# Shaping a nanobody against FliW

The target is the flagellar assembly factor FliW, from Bacillaceae: MIIHTKFEETIEVDEKDIIHFEQGLPGFEDEKNFVLIPMEGTPFSTLQSVSTRELAFFTTNPFLFFKEYDFEIIKSVQEYLRIKDVSDVMIQVILTIHEPLEKSTANLQAPLVINYKENLAKQVVLLDTTYGTRHELNESNLMGQEG

The starting nanobody is: EVQLVESGGGLVQAGGSLRLFCAASGFTISNANIAWLRQAPGKRREWVADIIIFNLTSYADSVKDRFTISRDNAKNTVSLQMNSLKPEDTAIYFCARRDEVNLGGRDHEVSDYDYWGQGTQVTVSS

The two are predicted to dock like this:
Amino acid sequence: MIIHTKFEETIEVDEKDIIHFEQGLPGFEDEKNFVLIPMEGTPFSTLQSVSTRELAFFTTNPFLFFKEYDFEIIKSVQEYLRIKDVSDVMIQVILTIHEPLEKSTANLQAPLVINYKENLAKQVVLLDTTYGTRHELNESNLMGQEG
Amino acid sequence: EVQLVESGGGLVQAGGSLRLFCAASGFTISNANIAWLRQAPGKRREWVADIIIFNLTSYADSVKDRFTISRDNAKNTVSLQMNSLKPEDTAIYFCARRDEVNLGGRDHEVSDYDYWGQGTQVTVSS
């Protein structure tokens, strides 16, 4: 299928690459289908709505920047996402980009938990955690970038 | 201190073209999040186009395929090339900078911008 991105790109996407958020995202509950588009030469991606061109999010793999980041995926979420093994799981976090880039922040409190084999995902708000919504990236963790 | 100064506005006939410039001082434009917004008489200020980190660009539907935003790092400027101008493009055009970009939610609200230029008038006659 053909989709149009927020950044004026037209991309061809296989149905198998579409990530289904059955409950949408908080504030965007009607947006069920997204594609994760890597930004070449960076550790960042965009999560682009399939149906709404203007809706996208900057994301990254949080383990590239926060080596001690850790949380439990509770059983109900594991069953909801049909997770059978840890190797099924990809984690992304939504970013707020700032100038300069090292002041950009990651929402570690609400990771996107993705079963990339079933293409099912959910934004999971972590309870009883010290993680917040605005953890700064830092220079030593910015892989492949000058900062 | 951060400053933005617009230039290049003027009077142009419908179907014509105009190029606006936004000169930045007090910061380096190369990775800055810069937008053009416009305010027509009696209307609210509206987002037109932006260029953000990684030179990613986006455009309001009303100007898509007619306007092109770009930056010139050597001159520390952002420009807006406006083609196929229509009378409804008549407005004061503002250059603005935002320190943070979150792509979701209420993107492109006037309150999202931290620094503003004084504006430049564009008038499109029929």

The site combines hydrophobic target residues, including F7, M39, F44, F57 and F58, with a strand running through T96, I97 and H98. Charged target residues K6, E8, R53 and R134 offer polar partners. The nanobody meets this surface mainly through its CDR2 and CDR3 loops.

Every structure here is computed, and every verdict on binding comes from a predicted interface, not a measurement. Each round makes substitutions in the template, the best design so far, and is compared with it. Numbering runs sequentially along each chain, not by an antibody scheme, and residues belong to the nanobody unless marked as the target's.

## Polar contacts with target E8 and R134

Q: Round 1 changes Y to H at position 59. Is that a gain, a loss or a wash?

A: A predicted gain. Y59, in CDR2, only rests against target E8, whereas histidine also hydrogen bonds to it, with a backbone bond among the new links. These plausibly outweigh the salt bridge that K64 loses with the same glutamate. H59 enters the template.

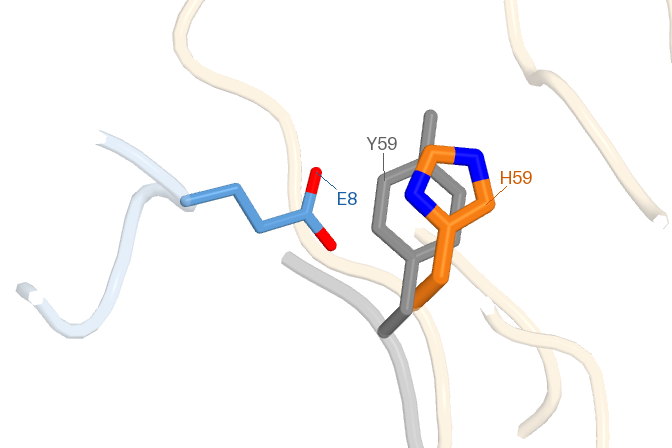
Y to H at position 59 beside target E8, with the old side chain gray, the new one orange and target residues blue. Throughout, dashed lines are the polar contacts of just the one model drawn; the text counts only contacts that most of the models share.

Q: Round 2 changes E to S at position 100. Does predicted binding drop?

A: Yes, it drops. E100, in CDR3, lies against target T96 and H98 and forms a salt bridge with target R134. The short, neutral serine keeps only the histidine contact. N102 gains a hydrogen bond to target T96, apparently too little compensation, and the template keeps E100.

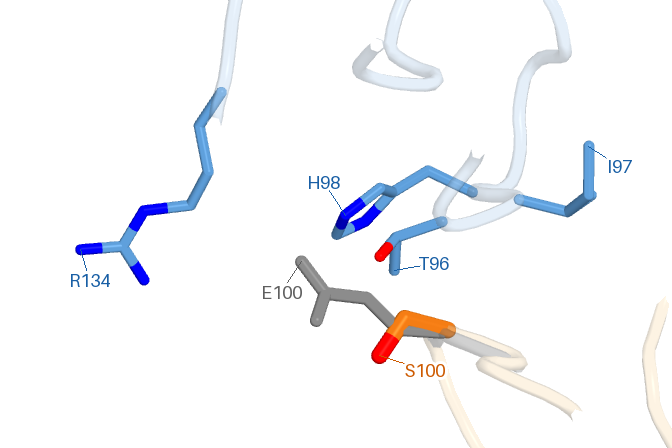
E to S at position 100, with target T96, I97, H98 and R134.

## The hydrophobic patch and the neighbouring strand

Q: Round 3 changes I to V at position 53, L to I at 56 and G to Y at 104. Does the variant hold on as well as before?

A: No, it is predicted to hold less well. Y104 settles against target F28 and F57 and makes a backbone hydrogen bond with target A56, all residues the glycine only grazes. L103 adds a backbone hydrogen bond to target K6. However, the smaller V53 loses target L101, and although I56 keeps the leucine's partners, I52 loses target F7. The CDR2 losses may outweigh the gains, but no substitution is isolated.

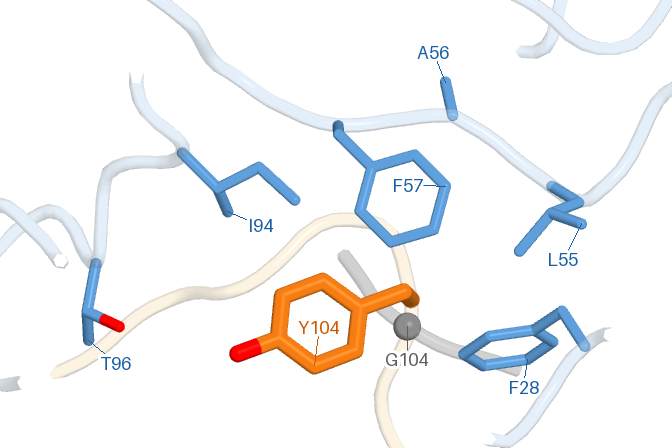
G to Y at position 104, with target F28, L55, A56 and F57.

Q: Round 4 changes L to F at position 56, E to N at 100 and D to N at 107. Is this neutral for binding?

A: No, it is predicted to be highly detrimental. The variant cannot be placed reliably, so we have only the old contacts to reason from. The asparagines remove the charges that pair with target R134 and K6, and phenylalanine may crowd the leucine's place among target F7, M39 and F58.

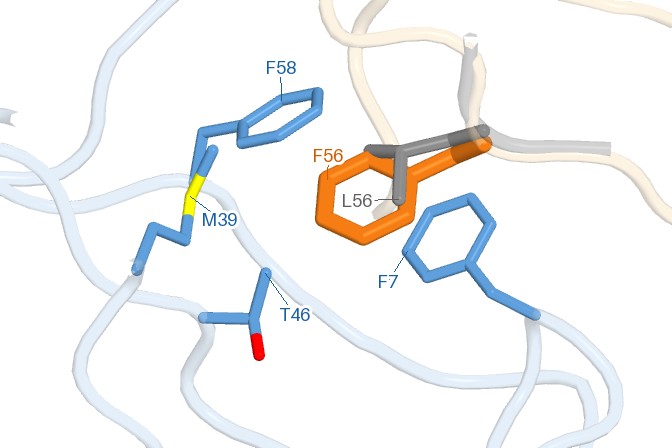
L to F at position 56, with target F7, M39, T46 and F58.

Q: Round 5 changes S to R at position 58, D to M at 99 and E to H at 100. Favourable or unfavourable?

A: Strongly unfavourable in the prediction, with no trustworthy arrangement of the complex. In the template, S58 touches target E8, D99 meets target H98 and E99, and E100 pairs with target R134. Removing two acids and adding an arginine may suit the site's basic residues poorly, though the blame cannot be divided.

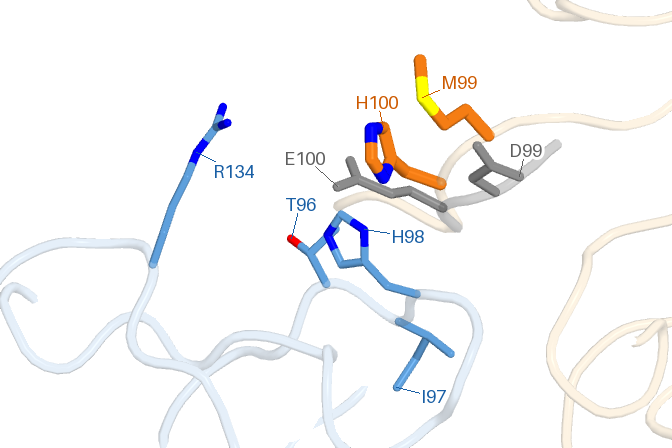
E to H at position 100 and D to M at 99, with target T96, H98 and R134.

Q: Round 6 changes N to H at position 102 and L to W at 103. What affinity change should we expect?

A: A predicted decrease. H102 makes fuller contact with target T96, and S58 gains a hydrogen bond to the backbone of target K6. But L103 nestles among target K6, F7, A56, F57 and F58, while tryptophan reaches only target F57 and I94. The large ring probably cannot fit where leucine sits.

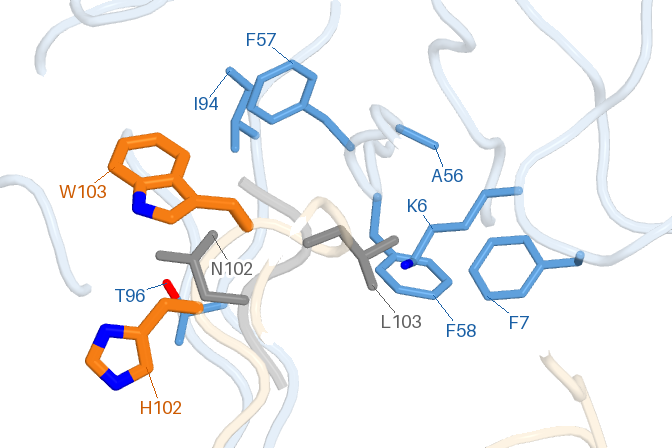
L to W at position 103 and N to H at 102, with target F7, F57, F58, I94 and T96.

Q: Round 7 changes F to V at position 54, L to F at 103 and G to F at 104. Gain, loss or wash?

A: A large predicted loss, leaving the binding geometry uncertain. Valine probably cannot cover target M39, T42 and F44 as F54 does, and adjacent new rings may crowd CDR3 near target F57. Either or both could be responsible.

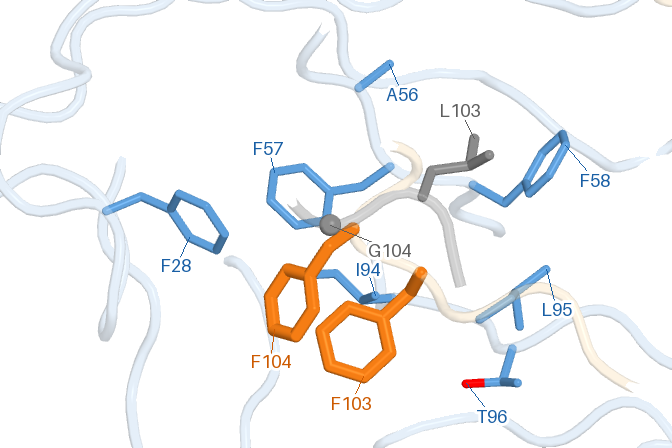
L to F at position 103 and G to F at 104, overlaid on the template's pose near target F28, F57 and F58.

Q: Round 8 changes I to Y at position 52 and D to L at 99. Does predicted binding fall?

A: No, it holds about steady. Y52 keeps target F7 but loses target F58. L99 gives up the aspartate's contact with target H98 and its backbone bond with target E99. New hydrogen bonds, from S58 and G104 to the backbones of target K6 and A56 respectively, may compensate. Neither substitution is kept.

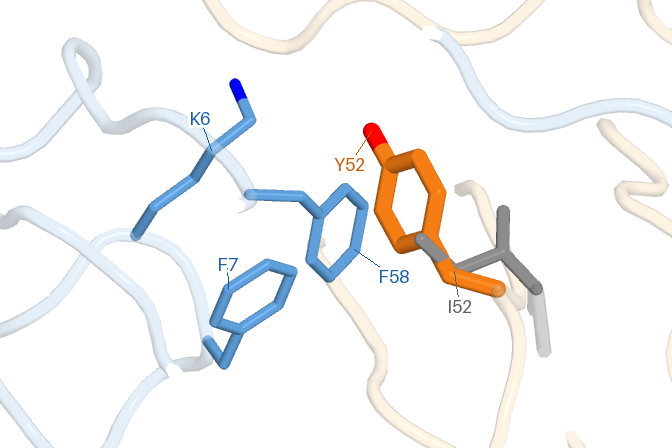
I to Y at position 52, with target K6, F7 and F58.

## Around target K6, I97 and R134

Q: Round 9 changes T to K at position 57 and S to R at 58. Is the grip as good as before?

A: No, the modelled grip is weaker. K57, like threonine, only brushes target F7 and E8. R58 leaves the serine's partner, target E8, to lie against target K6 and F7. Repulsion between that arginine and lysine is a likely cost, even though L103 gains a backbone hydrogen bond to target K6.

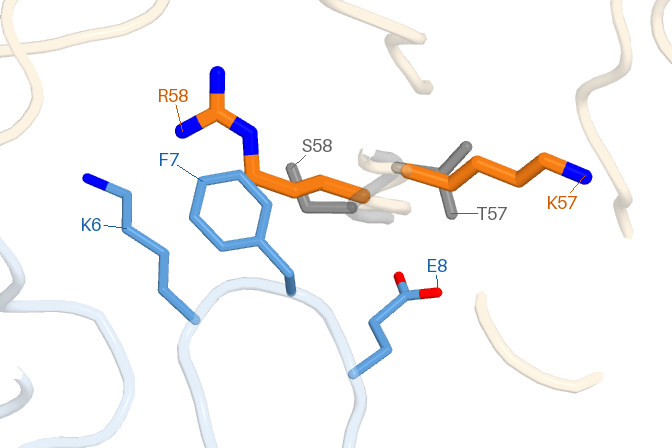
S to R at position 58 and T to K at 57, with target K6, F7 and E8.

Q: Round 10 changes E to Q at position 100 and G to K at 104. Is the pair neutral?

A: No, computed binding is far worse, and no dependable pose emerges. Glutamine has roughly the shape of glutamate but cannot form its salt bridge with target R134. Lysine adds bulk and charge near hydrophobic target F28 and F57. Both are plausible costs.

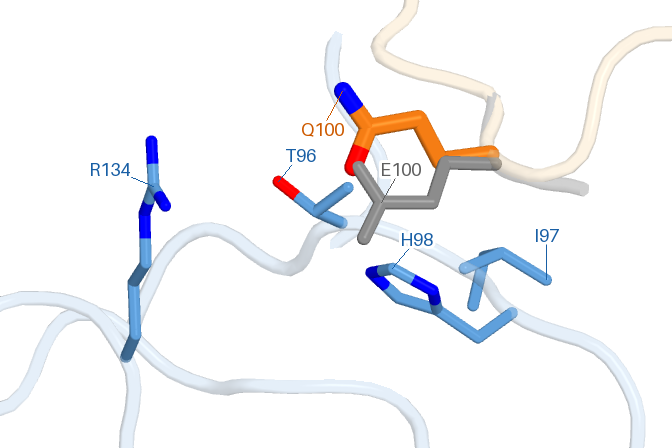
E to Q at position 100, with target T96, I97, H98 and R134.

Q: Round 11 changes V to P at position 101. Would you call that favourable or unfavourable?

A: Very unfavourable, by prediction. V101 hydrogen bonds to target I97, backbone to backbone. Proline has no amide hydrogen and restricts the chain's shape, so it probably disrupts this pairing, although the variant yields no reliable structure to confirm it. The template still carries only H59 as a substitution.

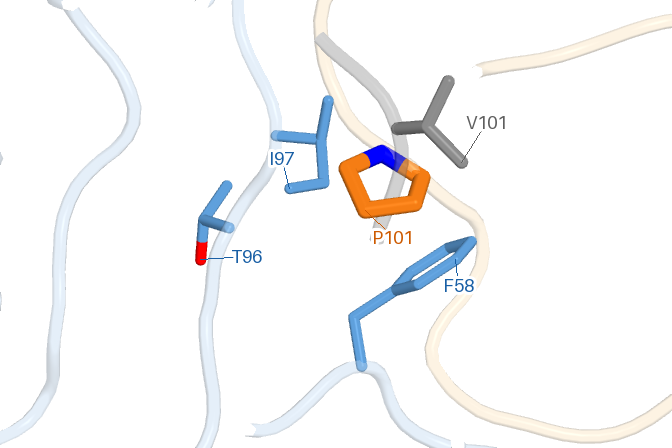
V to P at position 101, with target F58, T96 and I97.

Q: Round 12 changes T to I at position 57, N to E at 102 and V to P at 110. What happens to expected affinity?

A: It is predicted to increase. Where N102 merely skims target T96, glutamate rests against it and forms a salt bridge with target R134. I57 remains at the fringe, position 110 has no lasting target contact before or after, and D99 loses target H98. The new bridge is the most visible explanation, but it is not tested alone. All three substitutions enter the template.

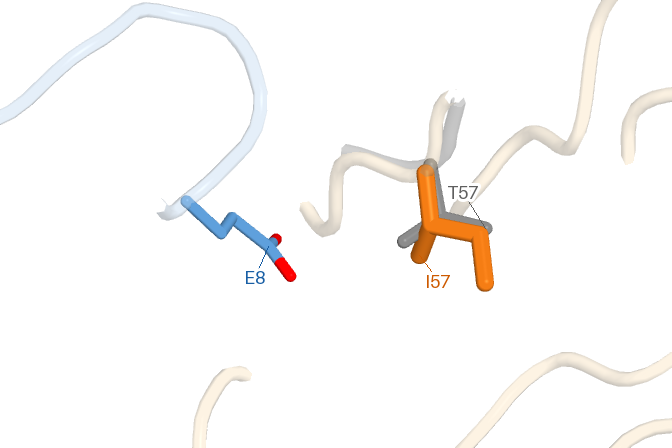
T to I at position 57, with target E8.

Q: Round 13 changes E to S at position 100 and D to V at 112. Is this a gain, a loss or a wash?

A: A predicted gain. As in round 2, serine keeps target H98 and loses target T96 and R134. Now, however, E102 engages both, which may make E100 dispensable. Position 112 makes no stable target contact with either side chain, so the contacts do not explain the improvement itself. Both substitutions are carried forward.

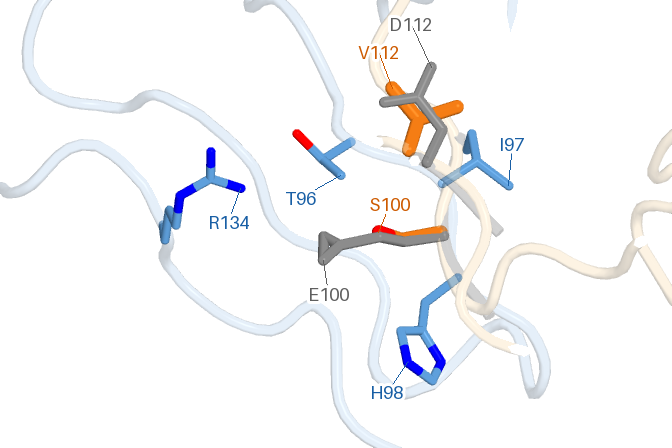
E to S at position 100 and D to V at 112, with target T96, H98 and R134.

Q: Round 14 changes H to Y at position 59 and S to E at 100. Does modelled binding drop?

A: No, it stays about level. Y59 keeps the backbone hydrogen bond to target E8 but loses the histidine's other one, while K64 regains its salt bridge there. E100 recovers target T96 and R134. The effects may cancel, or each may be small. The template keeps H59 and S100.

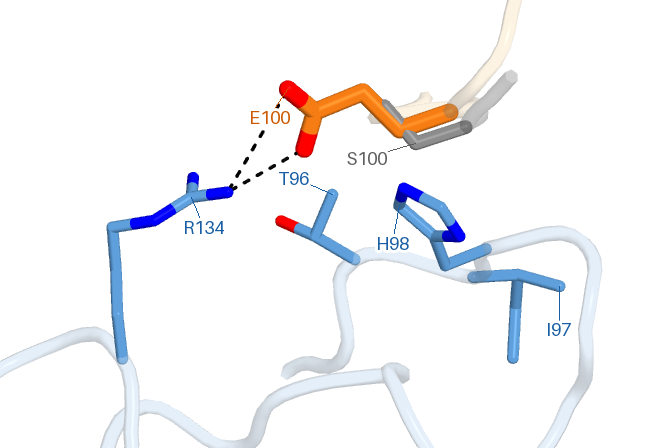
S to E at position 100, with target T96, I97, H98 and R134.

## The rings of target F7 and F58

Q: Round 15 changes S to K at position 58, E to S at 102 and L to F at 103. Does the nanobody hold on just as well?

A: No, its predicted hold is far weaker, and its placement is uncertain. With serine at both 100 and 102, neither can form a salt bridge with target R134. Lysine may also repel target K6, and phenylalanine may fit poorly where L103 meets target F7 and F58.

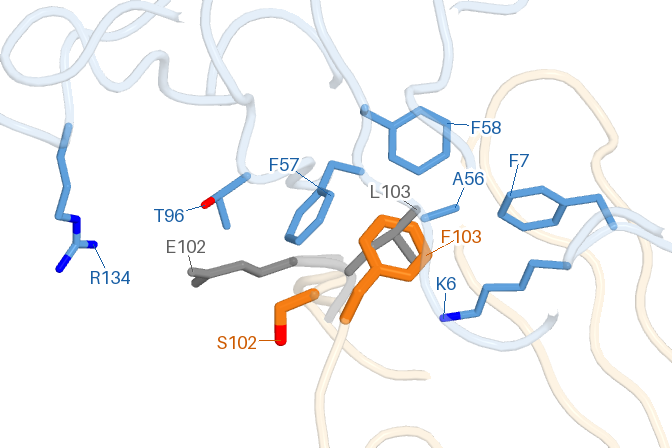
L to F at position 103 and E to S at 102, with target F7, F58, T96 and R134.

Q: Round 16 changes L to I at position 56. Is that a neutral substitution?

A: No, it is predicted to be severely detrimental. Both isomers touch target F7 and F58, and R97 even gains a salt bridge with target E99. Yet I52 loses target F7, just as in round 3. Branching closer to the backbone may disturb neighbouring packing, though the contacts hardly explain so large a loss.

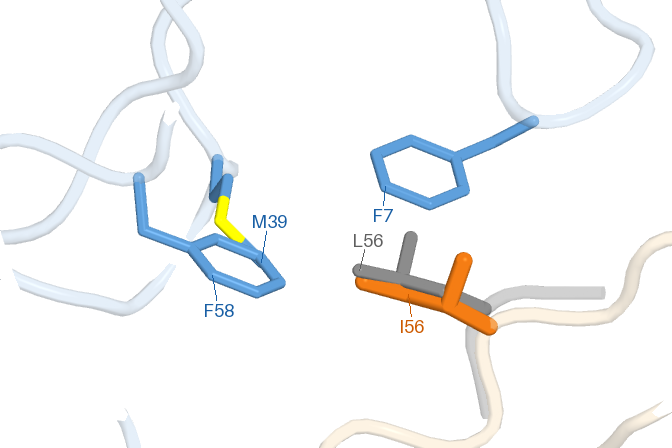
L to I at position 56, with target F7, M39 and F58.

Q: Round 17 changes H to Y at position 59 and V to Y at 101. Favourable or unfavourable for binding?

A: The prediction is strongly unfavourable. Y59 still touches target E8 but loses the hydrogen bonds to it. Y101 keeps the valine's contact with target F58 and backbone bond with target I97, while K64 and R97 gain salt bridges with target E8 and E99 respectively. Since round 14 tolerates Y59 alongside E100, bulk at 101 is a suspect, but an unproven one. The template is unchanged.

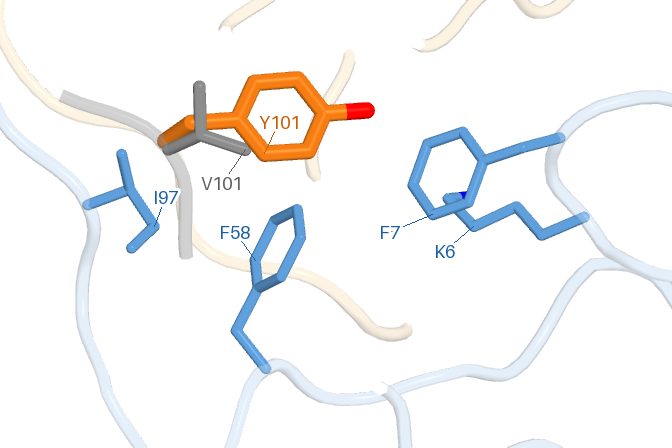
V to Y at position 101, with target K6, F7, F58 and I97.

## The whole interface

The best design is the template from round 13: EVQLVESGGGLVQAGGSLRLFCAASGFTISNANIAWLRQAPGKRREWVADIIIFNLISHADSVKDRFTISRDNAKNTVSLQMNSLKPEDTAIYFCARRDSVELGGRDHEPSVYDYWGQGTQVTVSS

It carries I57, H59, S100, E102, P110 and V112. Its predicted binding is far better than that of the starting nanobody, with moderate confidence in the modelled interface.

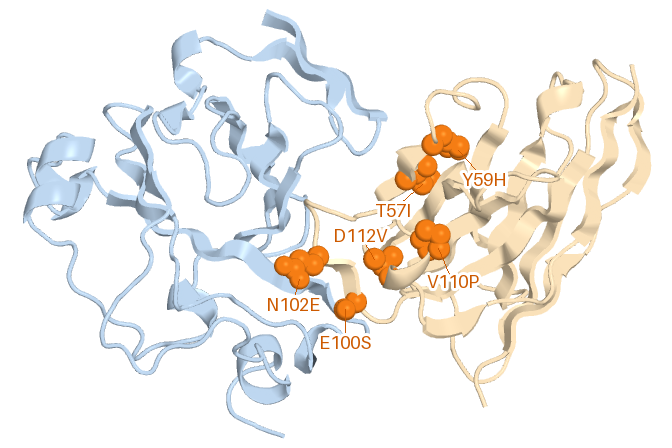
The final complex, with the target pale blue, the nanobody pale orange and substituted side chains as orange spheres.

What does FliW want from a binder? The predictions favour a closely fitted hydrophobic centre, with I52, L56 and L103 on target F7 and F58, I53 on target I97, and F54 over target M39, T42 and F44. Position 56 specifically prefers leucine to isoleucine, and valine suits the backbone pairing of position 101 with target I97.

Around that centre, they favour histidine at 59 for target E8 and an acid within reach of target R134, supplied from position 100 or 102. D61 and D107 retain salt bridges with target R53 and K6, though neither is tested alone.

The predictions argue against proline at 101. On the weaker evidence of combined substitutions, they also discourage aromatic rings at 101 or 103, large side chains at 104 and positive charge at 58, near target K6.